Side-chain swaps in an antibody Fv against heme-binding protein

Our target is heme-binding protein: MMIISIRGGLMYKKDVLSLDQVRESMDSMLNKGLEEPNRPIAIAILDDNTNLLNYARMDGCRLNPQGVAIRKAYTAVMFGQNSSDFAQRLKNENRQVTDFGNPSLVAVKGGVVVMSSNGDILGGIGVSGLTAEEDEEIALLGLKALDI

Our starting Fv, numbered sequentially along each chain: VH: DVQLQESGPSLVKPSQTLSLTCSVTGDSIKFRFQSWIRKFPGNRLEYMGYVVYSDTKVYNPSLKSRISITRDTSKNQYYLDLNSVTTEDTATYYCANGTTRYWGQGTLVTVSA VL: DIVLTQSPATLSVTPGNSVSLSCRASQSIGRFLHWYQQKSHESPRLLIKFSSKLMSGIPSRFSGSGSGTDFTLSINSVETEDFGMYFCQQMTYAIDTFGGGTKLEIK

Co-folded model of the target and the binder:
């Protein structure tokens, strides 16, 4: 006997990030960033449709990091992979980010995809303002605080 | 339900490499954090490190030159290698999946000649 | 380095009485502190996340409070199954650290 899924013809349910999860994540990353107030960062959290769920910037954060944080999260959601992995993929394929014709993409560490245990994309986190490695480390703290 | 099981030798000689396997059932490790924690005699816990689904590795600085955490998502397993062990590495080793939400039963590893 | 200092090291209590266990951080960690229980021959069990959020399936007699550097785990009307070790854990940095533990034992 074959068991046939009927999901294709009916409404489906999906998990989404709750406001509580998003706030815990943002607070964790800000707590870390505020240890060094003279090295300001910007932080963005997006949902799986790349809509903004939360955004914060530390006082004195320069203009470029403010936008790049969003672009890092956007890139992670769009490709279902961390922006560092996207960057490595482009290098391996001998391609440039401009080949995609999408100015919102960025191939720099600091964007982290949020995945469910089933591999569904739930959103993305982007951090900018420090070194690429430090930005990614802070984004990983935010991912831990989502407690998925 | 998610279950984790540590496996490997219970006795390791000084200067050798301690190698442990964590086998996970009931959940995929592919999209989760994989970590190792150890508990010394006297109940002191030490977080050894973790690997995230992007294969980024974060190690306790006290172990950085000696530790390696790797994984095989096709087997749903991940691994601890700790090089150049001494008797001070005698501990109960736990694997944990996610943000330390799921723990294994622990395995005692004794380092002695 | 974040050092978590738990006190007392051992706490003797008669079942039915209430207790409080302390965890102090060497610097502010916000509310990013978890509490674990570990009974003899068992793996650690997460009781409280983020200082005060009780995990599903944990009895309501357990509660947590605190922010910054001072944190408290409270057990209202201790039951015989509550005896064991209690650890706090901080999650503010890349590598978590644990407190030295408090042993809760029957008086």

Every structure and outcome here is computed rather than measured, with binding judged from how well each modelled complex fits together.

Design 1. We begin with light-chain Thr92→Tyr, in CDR-L3. The threonine only grazes the target's Asn31, Lys32, Glu35 and Leu141. Carrying this swap, the binder is predicted to bind far worse than the starting design. The complex cannot be modelled reliably, so we have no new contacts to read. Perhaps a spot that accommodates a small threonine has no room for an aromatic ring.

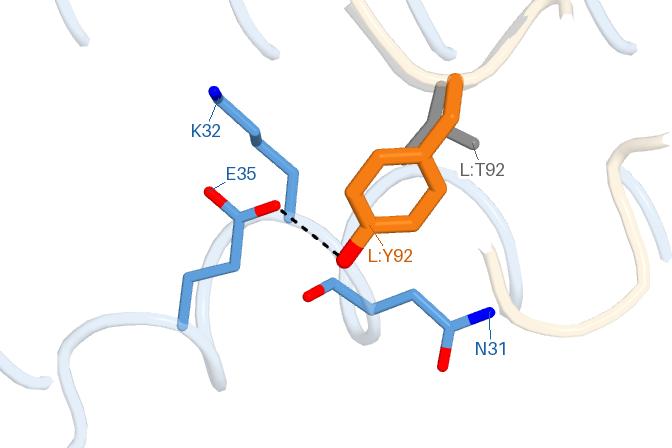
Light-chain Thr92→Tyr, with the old side chain in gray, the new one in orange, and the target's Asn31, Lys32 and Glu35 in blue. Each close-up shows one of several predicted models, with close polar atoms joined by dashes; only those that persist from model to model count as bonds in the text.

Design 2. Next is heavy-chain Arg101→Lys, in CDR-H3. The arginine forms a salt bridge with the target's Asp147 and hydrogen-bonds to its backbone. If the binder undergoes this swap, its complex is expected to form less readily than that of the starting design. No dependable arrangement emerges. Lysine keeps the positive charge, so we suspect that arginine's longer reach and its broad, hydrogen-bonding guanidinium group also matter.

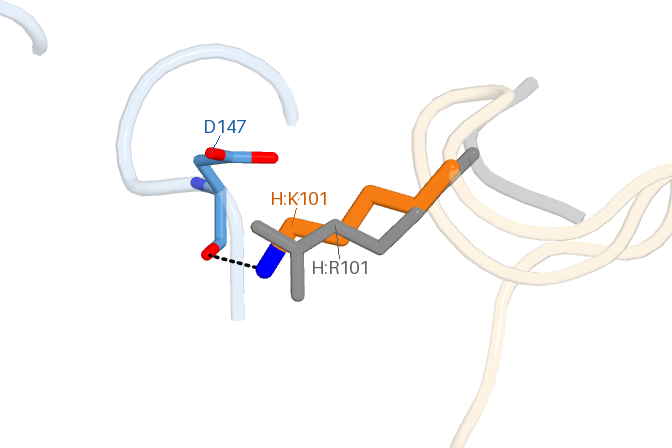
Heavy-chain Arg101→Lys beside the target's Asp147.

Design 3. In the same loop we try heavy-chain Gly98→Gln. The glycine has no consistent contact with the target. Predicted affinity following this swap, with the starting design as reference, increases. The glutamine hydrogen-bonds to the backbone of the target's last residue, Ile148. Elsewhere, heavy-chain Tyr53 trades its contact against the target's Val113 for a hydrogen bond to the Met115 backbone, and heavy-chain Thr99 loses its hydrogen bond to the target's Asp147. A polar side chain at an unused position probably helps, though the rearrangement may contribute too. We carry Gln98 forward.

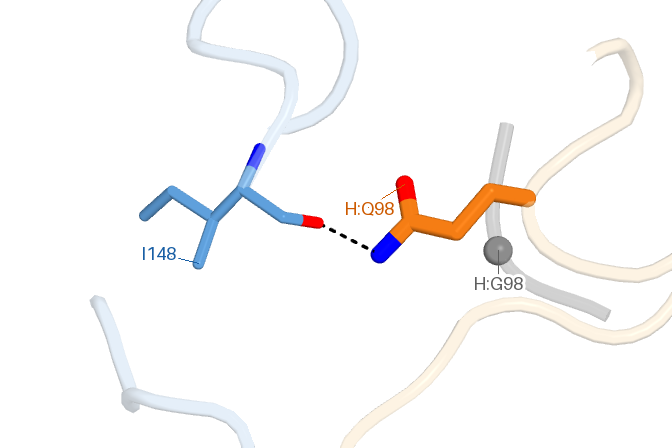
Heavy-chain Gly98→Gln beside the target's Ile148.

Design 4. Now take heavy-chain Phe31→Tyr, in CDR-H1. The phenylalanine lies against the target's Met115, Ser117, Asn118 and Gly119. With this swap, the modelled hold on the target is essentially unchanged from the best design so far. Tyrosine covers the same residues, which suggests that the ring does the work and the hydroxyl adds little. We keep phenylalanine.

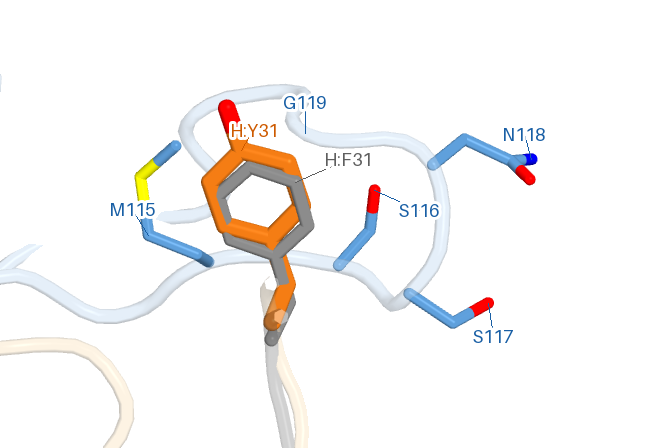
Heavy-chain Phe31→Tyr with the target's stretch from Met115 to Gly119.

Design 5. Heavy-chain Tyr53→Phe takes us to CDR-H2. The tyrosine hydrogen-bonds to the backbone of the target's Val113 and Met115, and rests against Met115 and Leu143. Carrying phenylalanine here, the binder is predicted to bind much worse than the best design so far. Its placement on the target becomes uncertain. All we have removed is a hydroxyl, so this position probably needs a polar group to engage the backbone of the target's strand.

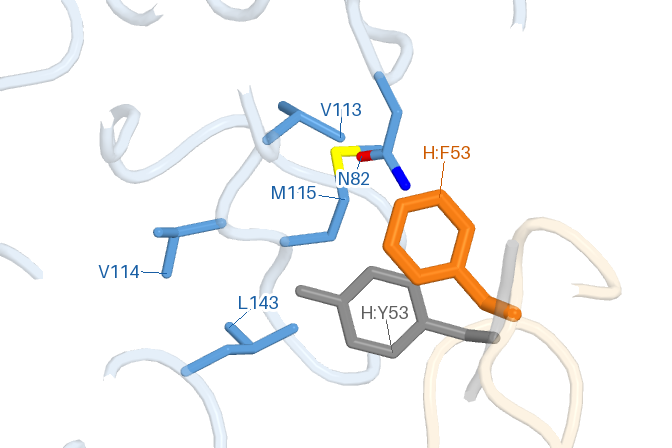
Heavy-chain Tyr53→Phe with the target's Asn82, Val113, Val114, Met115 and Leu143.

Design 6. A little further along is heavy-chain Thr56→Phe. The threonine sits against Leu140, on a target helix. If the binder undergoes this swap, its complex is predicted to form far less readily than that of the best design so far. The ring still meets Leu140 but finds no new partner, and heavy-chain Ser54 loses its hydrogen bond to the target's Asn82. In this setting, the extra bulk may unsettle the loop, and we keep threonine.

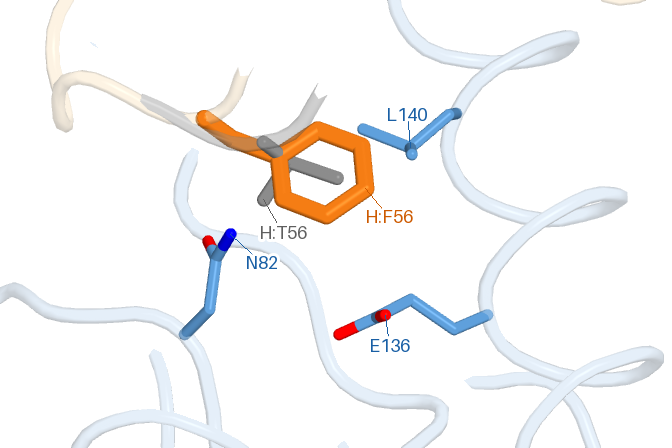
Heavy-chain Thr56→Phe with the target's Asn82, Glu136 and Leu140.

Design 7. Consider heavy-chain Tyr53→Gln, replacing the residue that bonds to the backbone of the target's Val113 and Met115 and touches Met115 and Leu143. Computed affinity, with the best design so far as reference, rises. Glutamine keeps the Val113 bond and the Leu143 contact, and adds a hydrogen bond to the target's Asn82. Heavy-chain Arg32 now bonds to the Met115 backbone, and heavy-chain Ser54 to the target's Asp85. Heavy-chain Phe31 shifts from the target's Ser117, Asn118 and Gly119 toward Val113. A flexible amide that both donates and accepts hydrogen bonds seems to suit this site, and the ring is dispensable. We carry Gln53 forward with Gln98.

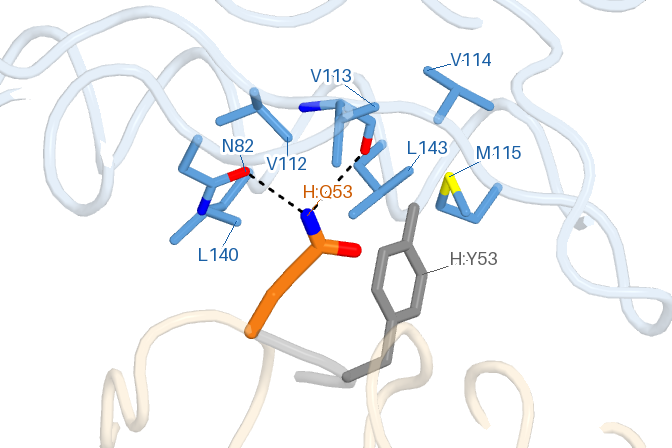
Heavy-chain Tyr53→Gln with the target's Asn82, Val112 through Met115, Leu140 and Leu143.

Design 8. Heavy-chain Arg101→Leu replaces the residue that forms a salt bridge with the target's Asp147. With this swap, the predicted hold loosens greatly relative to the best design so far. Leucine hardly reaches Asp147, and heavy-chain Thr99 loses contact with the target's Lys144. The likely reason is that a short hydrocarbon offers a carboxylate neither charge nor hydrogen bonds.

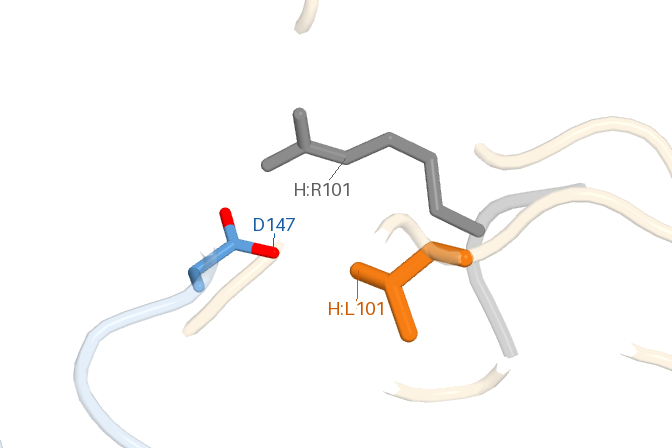
Heavy-chain Arg101→Leu beside the target's Asp147.

Design 9. We turn to heavy-chain Phe33→Trp, in CDR-H1, where the phenylalanine nestles against the target's Leu143 and Lys144. Carrying tryptophan, the binder is expected to bind worse than the best design so far. The larger ring touches the same residues, but heavy-chain Phe31 slides back from the target's Val113 to Ser117, Asn118 and Gly119. Hydrogen bonds also go, from heavy-chain Arg32 to the target's Met115 and from heavy-chain Gln53 to the target's Asn82. The added bulk appears to displace its neighbors.

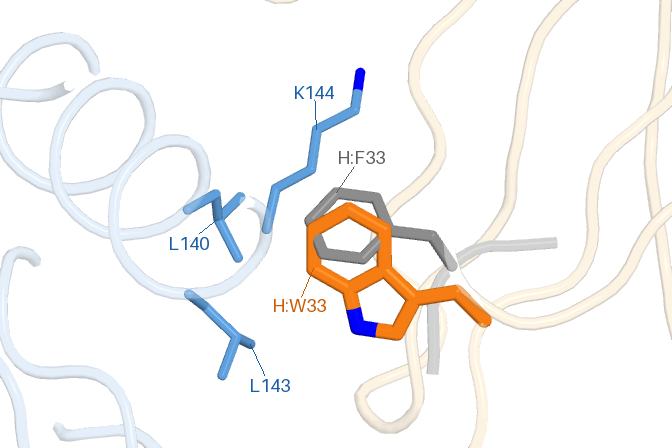
Heavy-chain Phe33→Trp with the target's Leu140, Leu143 and Lys144.

Design 10. Light-chain Asp96→Thr, in CDR-L3, replaces a salt-bridge partner of the target's Lys144. If the binder undergoes this swap, the modelled complex forms much less readily than that of the best design so far. Threonine merely brushes the lysine. On the heavy chain, Arg32 moves its backbone bond from the target's Met115 to Ile148, while Phe31 loses the target's Val113 and Gln53 loses the target's Leu143. We infer that the charge pair helps seat the whole Fv.

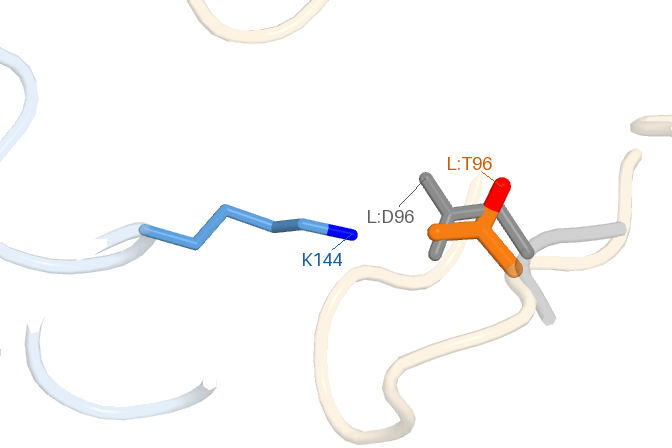
Light-chain Asp96→Thr beside the target's Lys144.

Design 11. Next comes heavy-chain Asp27→Ser, in CDR-H1. The aspartate makes only glancing contact with the target's Ser117. Predicted affinity following this swap stays about level with the best design so far. Serine's contact is just as faint, so the negative charge seems to matter little here. We keep aspartate.

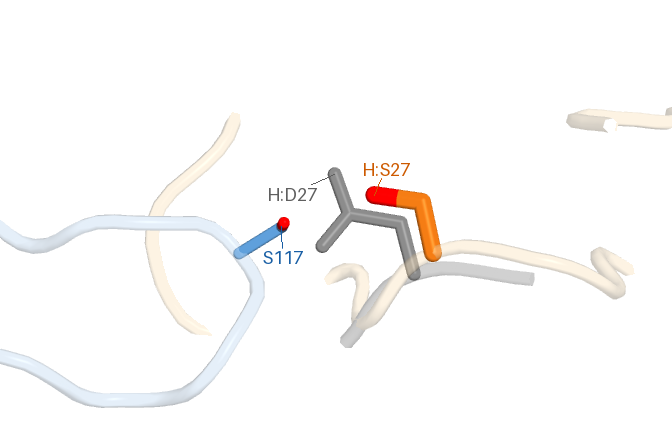
Heavy-chain Asp27→Ser beside the target's Ser117.

Design 12. Now we try heavy-chain Phe31→Ile. At this stage the phenylalanine lies against the target's Val113 and Met115. With isoleucine, the computed hold is far looser than in the best design so far. The binder has no trustworthy placement. Since tyrosine was tolerated earlier, this surface probably calls for a flat aromatic ring, which a branched aliphatic side chain cannot imitate.

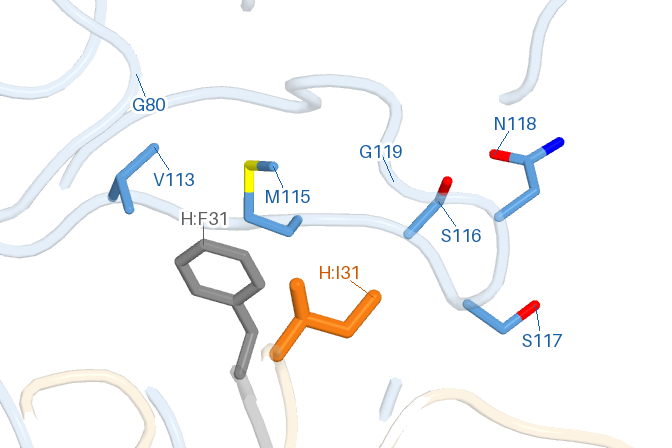
Heavy-chain Phe31→Ile with the target's Gly80, Val113 and Met115 through Gly119.

Design 13. Heavy-chain Phe33→Gly removes the ring that meets the target's Leu143 and Lys144. Carrying this swap, the binder is predicted to bind far worse than the best design so far. The model settles on no reliable complex. Glycine presumably leaves a cavity and a floppier loop. Taken with the tryptophan result, this suggests that phenylalanine is about the size the site accommodates.

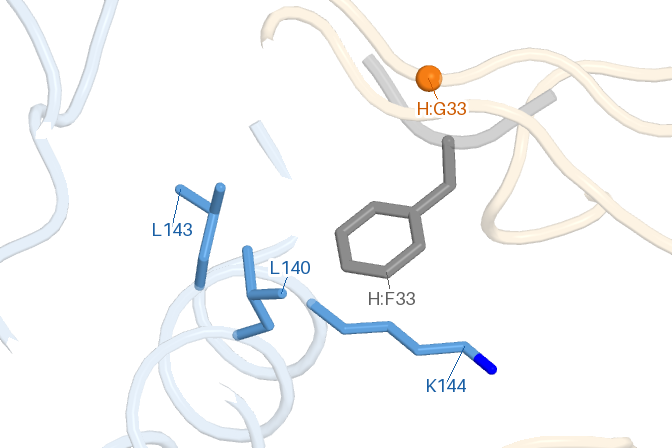
Heavy-chain Phe33→Gly with the target's Leu140, Leu143 and Lys144.

Design 14. Heavy-chain Asp27→Glu lengthens the side chain that skims the target's Ser117. If the binder undergoes this swap, its complex is expected to form less readily than that of the best design so far. Glutamate makes fuller contact with Ser117, but heavy-chain Phe31 loses the target's Val113 and heavy-chain Gln53 loses the target's Leu143. Extra length at the edge may nudge more valuable contacts apart, which the small serine would not do.

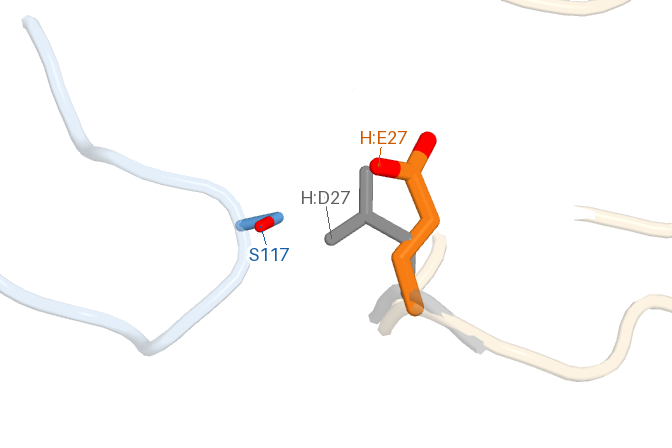
Heavy-chain Asp27→Glu beside the target's Ser117.

Design 15. Heavy-chain Arg101→Phe puts a ring in place of the salt-bridge partner of the target's Asp147. Predicted affinity, with the best design so far as reference, falls steeply. We get no credible structure to inspect. Lysine, leucine and phenylalanine have all fallen short, so the site probably depends on arginine's charge and geometry together.

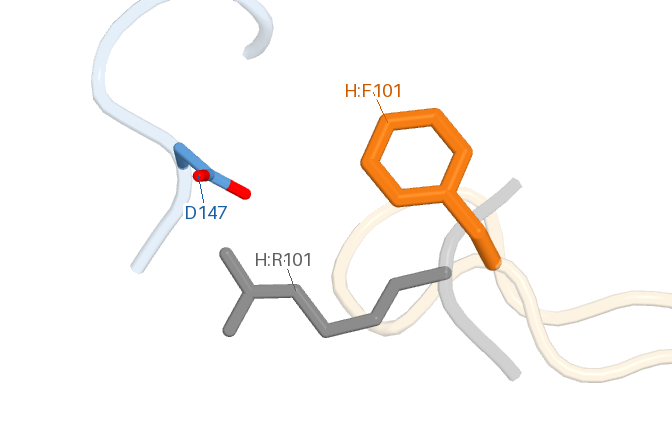
Heavy-chain Arg101→Phe beside the target's Asp147.

Design 16. We revisit heavy-chain Thr56→Phe, with the threonine still against the target's Leu140. With this swap, the predicted hold tightens relative to the best design so far. The ring now spans the target's Glu137 and Leu140, and heavy-chain Ser54 keeps its bond to the target's Asn82. Heavy-chain Gln53 settles closer against that asparagine, heavy-chain Thr99 regains its hydrogen bond to the target's Asp147, and light-chain Tyr93 meets the target's Asn31. The only sequence difference from design 6 is glutamine for tyrosine at heavy-chain position 53. That slimmer neighbor may let the loop accommodate the ring. We keep Phe56.

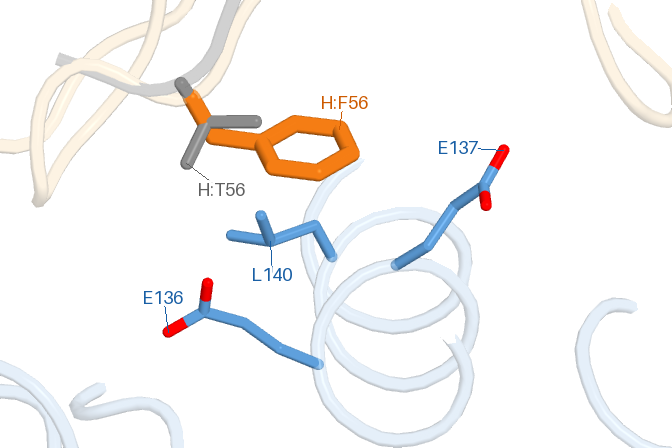
Heavy-chain Thr56→Phe with the target's Glu136, Glu137 and Leu140.

The best design overall carries heavy-chain Tyr53→Gln + Thr56→Phe + Gly98→Gln. It is predicted to bind far better than the starting Fv, with moderate confidence in the modelled interface.

Its sequence is: VH: DVQLQESGPSLVKPSQTLSLTCSVTGDSIKFRFQSWIRKFPGNRLEYMGYVVQSDFKVYNPSLKSRISITRDTSKNQYYLDLNSVTTEDTATYYCANQTTRYWGQGTLVTVSA VL: DIVLTQSPATLSVTPGNSVSLSCRASQSIGRFLHWYQQKSHESPRLLIKFSSKLMSGIPSRFSGSGSGTDFTLSINSVETEDFGMYFCQQMTYAIDTFGGGTKLEIK

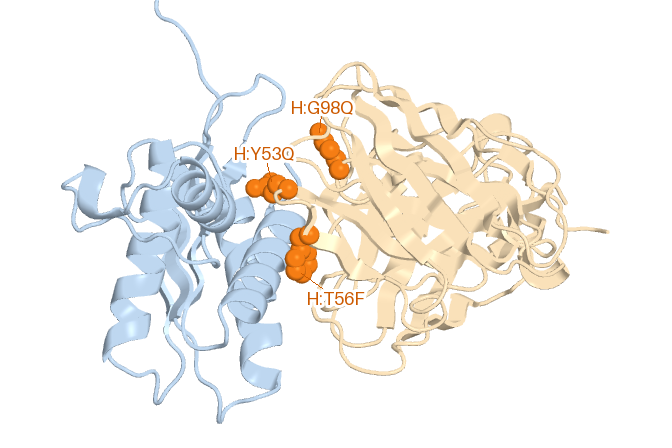
The whole final complex, with the target in pale blue, the binder in pale orange, and side chains that differ from the start as orange spheres.

So what does this target want? The predictions favor charged partners near its C-terminus: heavy-chain Arg101 for the target's Asp147, and light-chain Asp96 for the target's Lys144. They favor an aromatic ring at heavy-chain position 31, over the target's Val113 and Met115, and phenylalanine at heavy-chain position 33, against the target's Leu143 and Lys144. Heavy-chain position 53 needs a hydrogen-bonding side chain, preferably glutamine, facing the target's Asn82 and Val113 backbone. With that glutamine present, heavy-chain Phe56 is favored over the target's Glu137 and Leu140. Heavy-chain Gln98 is favored too, although its bond to the target's Ile148 is not evident in the final model.

The light chain also supplies salt bridges from Arg31, Lys49 and Lys53 to acidic target residues, and aromatic contacts from Phe32, Phe50 and Tyr93, but no swap tests these. The predictions argue against stripping the tested charges, dropping the rings at heavy-chain positions 31 and 33, or leaving heavy-chain position 53 nonpolar. They also disfavor extra bulk at light-chain position 92 and heavy-chain positions 27 and 33, and a ring at heavy-chain position 56 while position 53 is still tyrosine.